Substitutions in a nanobody directed at a DinB-like protein

The target was a DinB-like domain-containing protein from Deinococci.

Target sequence, possibly a single domain of the protein: MDTRFLARFGRTPADALARLEAELDAFEAQARRLEAQGRWTQAPASGGWSPAQIAEHVLKVNVGCSKAVHLLRSGRDLPPLPRVPGSYQDGRRQSPPAMLPGDGQPWASLEAAWQQARTRLHAAVQAEGPWPDDRCIFHPFLEDLNALQWLQMAAYHTAHHRGQLPAD

Starting nanobody, numbered sequentially along the chain: QVQLVESGGGLVQPGGSLRLSCAASGFIVKDYMTNWYRQVPGQGLEWVTSILPLGFTFYADSVKGRFTVSRDNPKSTVSLQMNSLKPEDTGVYYCMAIDIFTGGRRHWGQGTQVTVSS

All structures and outcomes described here are computed predictions, and none was measured in the laboratory.

The first variant, I100->M with G103->L in CDR3, was predicted to bind more strongly than the starting design. I100 had rested against target F141, and methionine kept that contact while reaching target L142. G103 had only grazed F141, whereas leucine lay against target R93, P96, P140 and F141, and its backbone hydrogen-bonded to target S95. Broader cover of this largely hydrophobic patch may explain the gain, although neither substitution was tested alone. The variant became the baseline, the best design so far and the parent of subsequent variants.

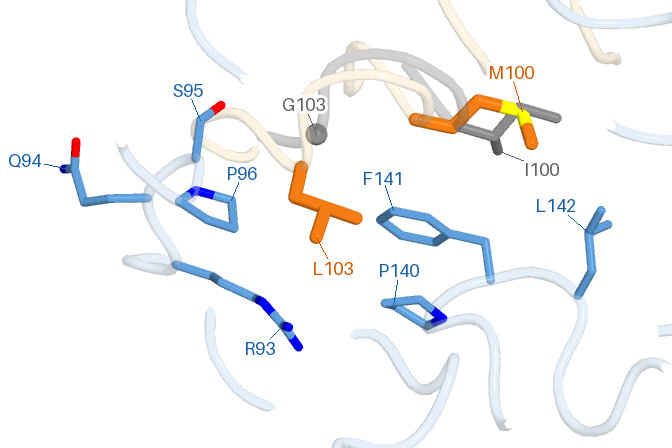
G103->L and I100->M beside target R93, S95, P96, P140, F141 and L142, with old side chains in gray, new ones in orange and target residues in blue. In every panel, a dashed line is a polar contact in that particular model; a bond that most other predictions lack is treated as absent in the text.

Combining P53->Q in CDR2 with G104->S in CDR3 was predicted to make the nanobody bind much worse. No reliable complex emerged, so only the earlier contacts could be examined. P53 had lain against target H160, with a backbone hydrogen bond to target Y156, and G104 had just brushed target R93. Proline restricts a backbone and glycine permits unusual turns, so either replacement could have altered a loop's shape. The baseline was retained.

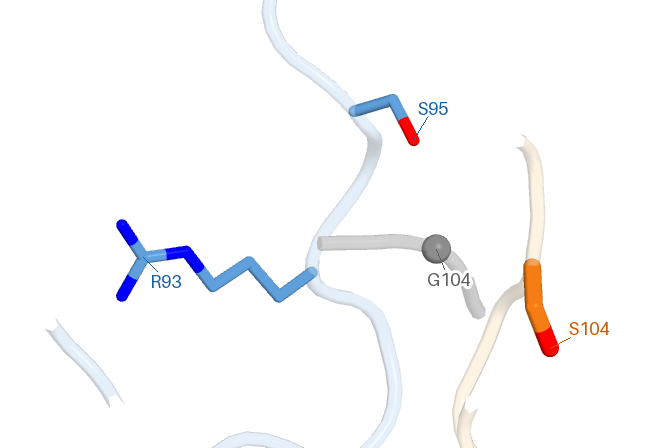
G104->S laid onto the earlier design's pose, near target R93 and S95.

With R106->Q in CDR3, predicted binding was looser than in the baseline. Arginine had hydrogen-bonded to the backbone of target S87 and packed against target Y88. Glutamine kept the Y88 contact but lost the bond, perhaps because it is shorter, and the binder's R105 now sat near target R92, pairing two positive charges. Either effect could have contributed, and the substitution was not adopted.

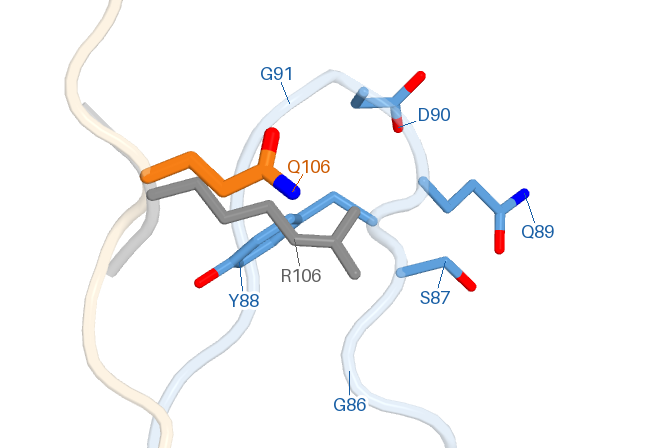
R106->Q beside the target loop from G86 to G91.

According to the model, S50->D and P53->K in CDR2, together with R106->N, probably impaired recognition severely. The variant could not be placed on the target with confidence. S50 had made only marginal contact with target M1, but the other substitutions removed the proline next to target Y156 and H160 and the arginine bonded to target S87. New charges near the aromatic face of the target may also have been costly. None of the three was kept.

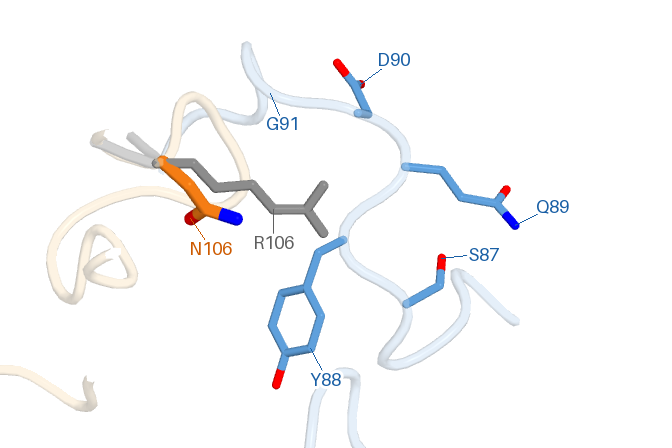
R106->N laid onto the earlier design's pose, beside target S87, Y88 and Q89.

The variant carrying F58->A, F101->M and L103->I was expected to bind far less strongly, and its position on the target was uncertain. F58, in CDR2, had covered target M1, D2 and F5. F101, in CDR3, had sat among target M153, Y156, H157 and H160, where a flat ring suits the aromatic side chains and flexible methionine might fit less well. Isoleucine also introduced a branch close to the backbone that had bonded to target S95. These effects could not be separated, and the baseline stood.

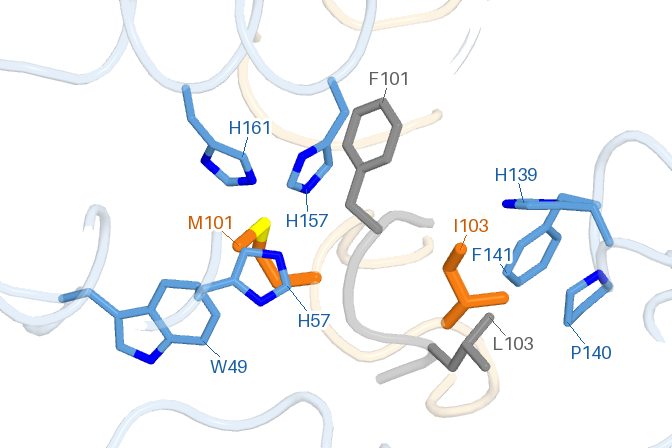
L103->I and F101->M laid onto the earlier design's pose, with target W49, H57, P140, F141 and H157.

Introducing P53->N, F101->H and L103->Q was expected to make the nanobody bind much worse. All three put polar groups where nonpolar side chains had touched the target: P53 at target H160, F101 at target Y156 and its neighbours, and L103 at target P96, P140 and F141. Histidine kept a ring at position 101, but a smaller, more polar one. Lost hydrophobic packing was a plausible cause, though no dependable structure was available to check it, and the variant was discarded.

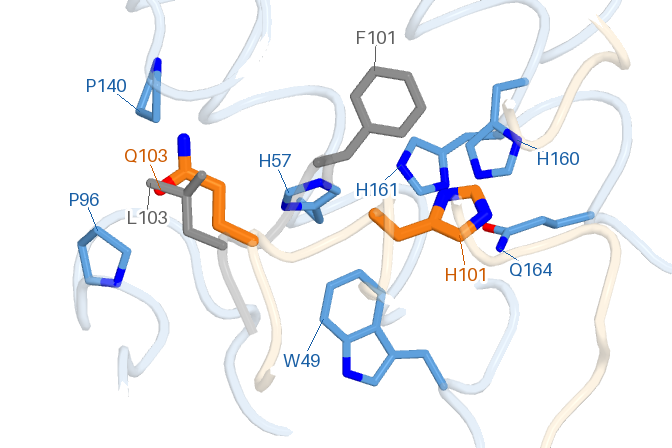
L103->Q and F101->H laid onto the earlier design's pose, with target H57, P96, P140, H160 and H161.

With N35->S, F56->Y and F101->M, computed binding was far looser than in the baseline, and the model settled on no clear arrangement. N35, in CDR1, had made no consistent contact with the target. F56, in CDR2, had nestled against target F5, R8, F9 and Y156, where tyrosine's added hydroxyl might have lacked room or a partner. The repeated loss of the binder's F101 cast suspicion on that position without isolating it. The baseline was unchanged.

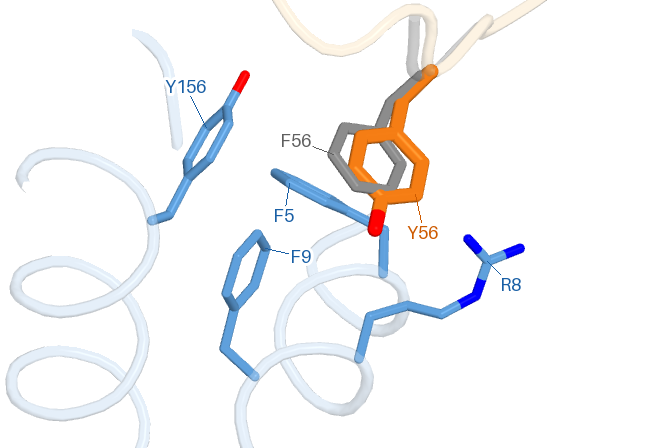
F56->Y laid onto the earlier design's pose, among target F5, R8, F9 and Y156.

The model indicated that D31->P in CDR1 probably damaged recognition badly. Aspartate had lain against target H160 and Q164 and hydrogen-bonded to Q164, and without it no credible complex was obtained. Proline's side chain cannot form that bond, and its ring may also have distorted the loop. As a lone substitution, it showed this position to be sensitive, and D31 was retained.

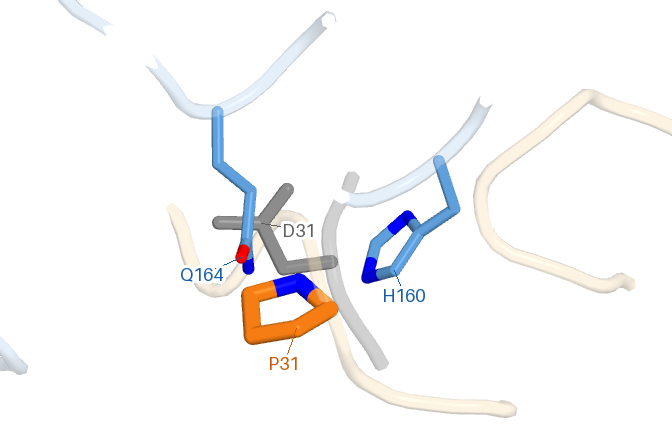
D31->P laid onto the earlier design's pose, beside target H160 and Q164.

The F58->A and R106->G variant was predicted to bind about as strongly as the baseline. Alanine only skimmed target M1, giving up the contacts with target D2 and F5, while glycine lost the bond to target S87 and scarcely reached target Y88. The binder's framework W108 now packed against Y88, which may have compensated, although its K64 came near the like charge of target R4. Neither large side chain therefore seemed indispensable, despite the earlier result for R106->Q. With no advantage, the variant was not carried forward.

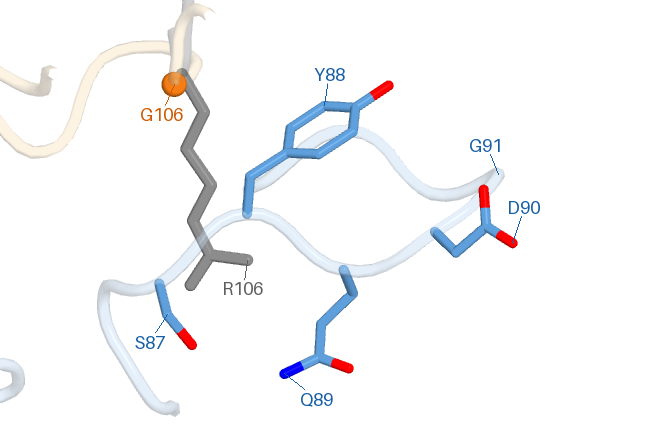
R106->G beside the target loop from S87 to G91.

Pairing D31->E with L54->F was predicted to make the nanobody bind much worse, and left its placement unresolved. L54, in CDR2, had fitted against target Y156, A159 and H160, along a helix where phenylalanine may have been too bulky. Glutamate preserved the charge of D31 but lengthened the side chain facing target Q164. Both substitutions were set aside.

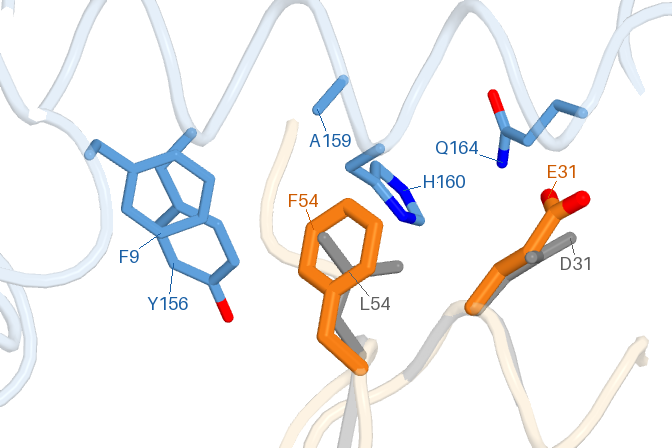
L54->F and D31->E laid onto the earlier design's pose, with target Y156, A159, H160 and Q164.

With F101->G, L103->F and G104->K, modelled binding was far looser than in the baseline. Glycine removed the ring that had lain against target Y156, H157 and H160, phenylalanine added bulk by target P96 and F141, and lysine placed a positive charge at a position near target R93. Any of these might have disrupted CDR3, and the model gave no trustworthy complex to distinguish them. The baseline was kept.

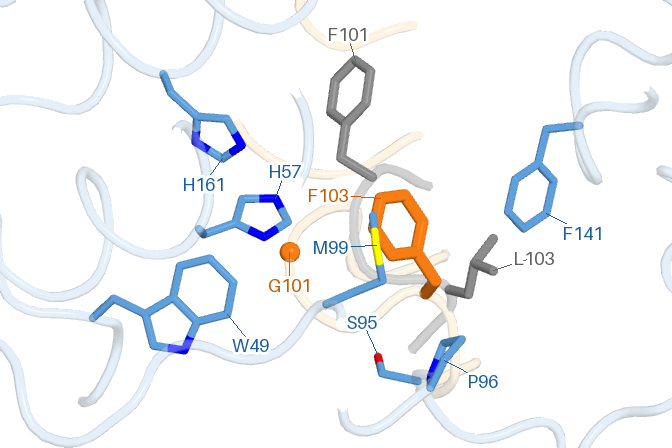
L103->F and F101->G laid onto the earlier design's pose, with target W49, H57, S95, P96 and F141.

Per the model, D31->E on its own probably impaired recognition. Glutamate still touched target H160 and Q164 and kept the hydrogen bond to Q164, and the binder's M33 gained contact with target M1, so the contacts did not explain the decline. The longer side chain may have been harder to hold in place. The loss was smaller than with L54->F included, suggesting that the phenylalanine had added harm of its own. Aspartate remained.

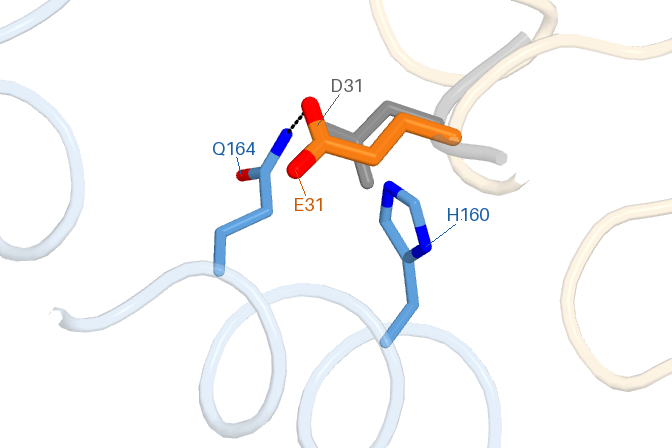
D31->E beside target H160 and Q164.

The variant with F58->L, L103->G and R106->Q was predicted to bind more strongly than the baseline. Leucine at position 58 kept target M1 and F5 but lost D2. The restored glycine at 103 gave up the backbone bond and only lightly touched target S95, P96 and F141, while Q106 lay against target S87 without a hydrogen bond. The binder's L52 also lost target M1, and its K64 approached target R4. These thinner contacts did not account for the gain. They did show that L103 was dispensable here, and that R106->Q, unfavorable alone, could belong to a better combination. This variant became the baseline.

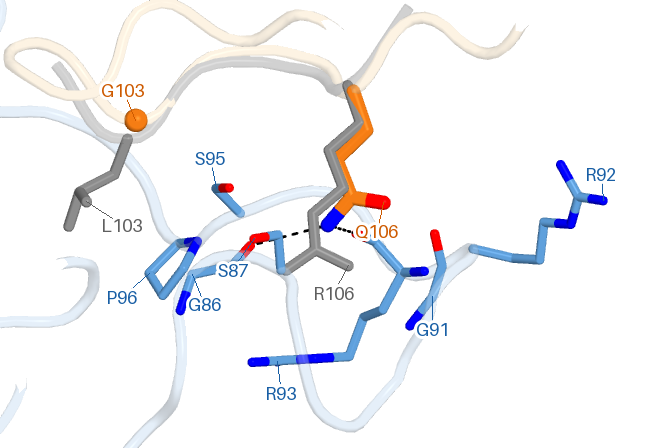
R106->Q and L103->G with target S87, G91, R93, S95 and P96.

Making S50->P and I98->L was predicted to leave the nanobody binding much worse. Position 50 had no persistent target contact before or after, and leucine at 98, in CDR3, packed against target F141 as isoleucine had. The contacts thus offered no explanation. Proline may have disturbed the backbone at the base of CDR2, or the altered branching at 98 may have mattered. Neither was adopted.

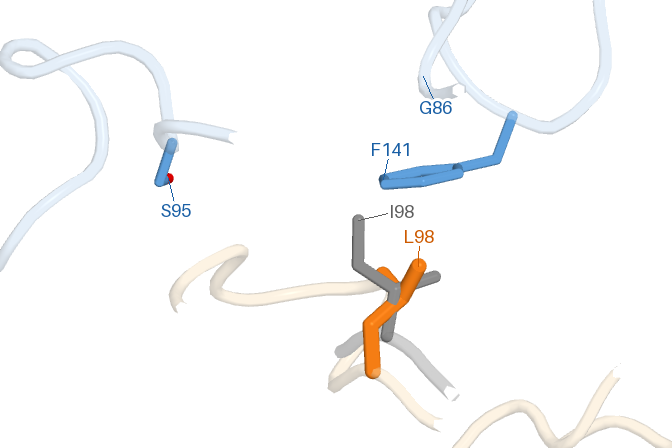
I98->L with target G86, S95 and F141.

With L52->F and T102->I, predicted binding was far looser than in the baseline, and no convincing complex was found. L52, in CDR2, had packed against target F5, and T102, in CDR3, against target W49. Phenylalanine may have crowded the first site, while isoleucine removed a polar group from the second. The baseline stayed as it was.

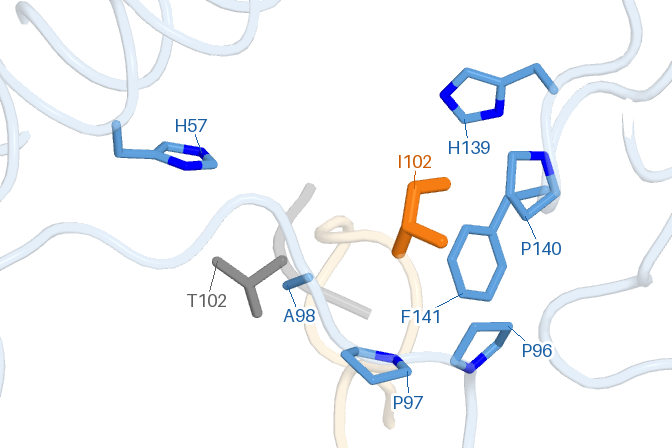
T102->I laid onto the earlier design's pose, with target H57, P96, P140 and F141.

According to the model, T102->R probably enhanced recognition. Arginine kept the contact with target W49, added a hydrogen bond to target Q164, and bonded through its backbone to target S95. New hydrogen bonds also joined the binder's F101 backbone to target H57, and its Q106 to the backbone of target Y88. A long side chain with a polar tip can lie along a ring while reaching a more distant partner, and here it may have helped settle the whole of CDR3. The substitution was carried forward.

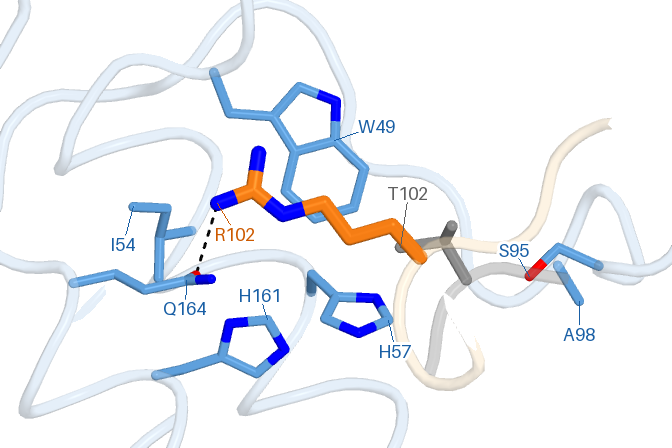
T102->R among target W49, H57, S95, H161 and Q164.

This variant was the best overall, with a confidently modelled interface and far better predicted binding than the starting design. It retained F58->L, I100->M, T102->R and R106->Q, with position 103 returned to glycine.

Final nanobody: QVQLVESGGGLVQPGGSLRLSCAASGFIVKDYMTNWYRQVPGQGLEWVTSILPLGFTLYADSVKGRFTVSRDNPKSTVSLQMNSLKPEDTGVYYCMAIDMFRGGRQHWGQGTQVTVSS

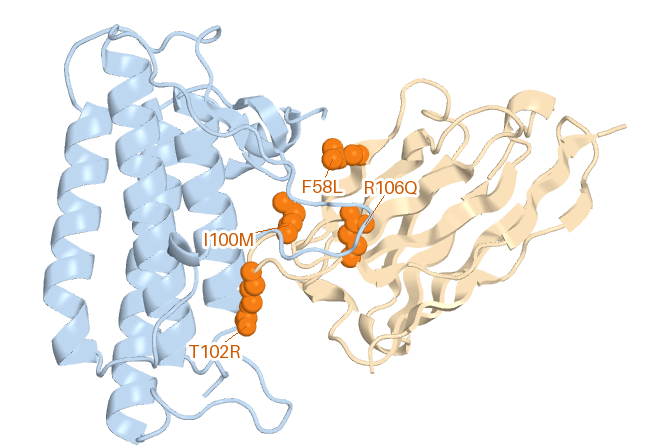
The final complex, with the target in pale blue, the binder in pale orange and side chains that differ from the start as orange spheres.

Overall, the predictions favored a binder that covers the target's aromatic residues with closely fitted nonpolar side chains. The binder's P53, L54 and F101 met the helix bearing target Y156 and H160, its L52, F56 and L58 covered target F5, and its I98 and M100 lay against target F141. Around this core, the preferred polar residues were a short aspartate at binder position 31 and a long arginine at 102, both bonding to target Q164. Positions 58, 103 and 106 accepted smaller residues in some combinations, and more contacts did not always mean a better design. The predictions argued against proline or glutamate at 31. They also argued against replacing P53 or F101, enlarging L52, L54 or F56, and pairing S50->P with I98->L, though less conclusively, because these substitutions were only ever made alongside others.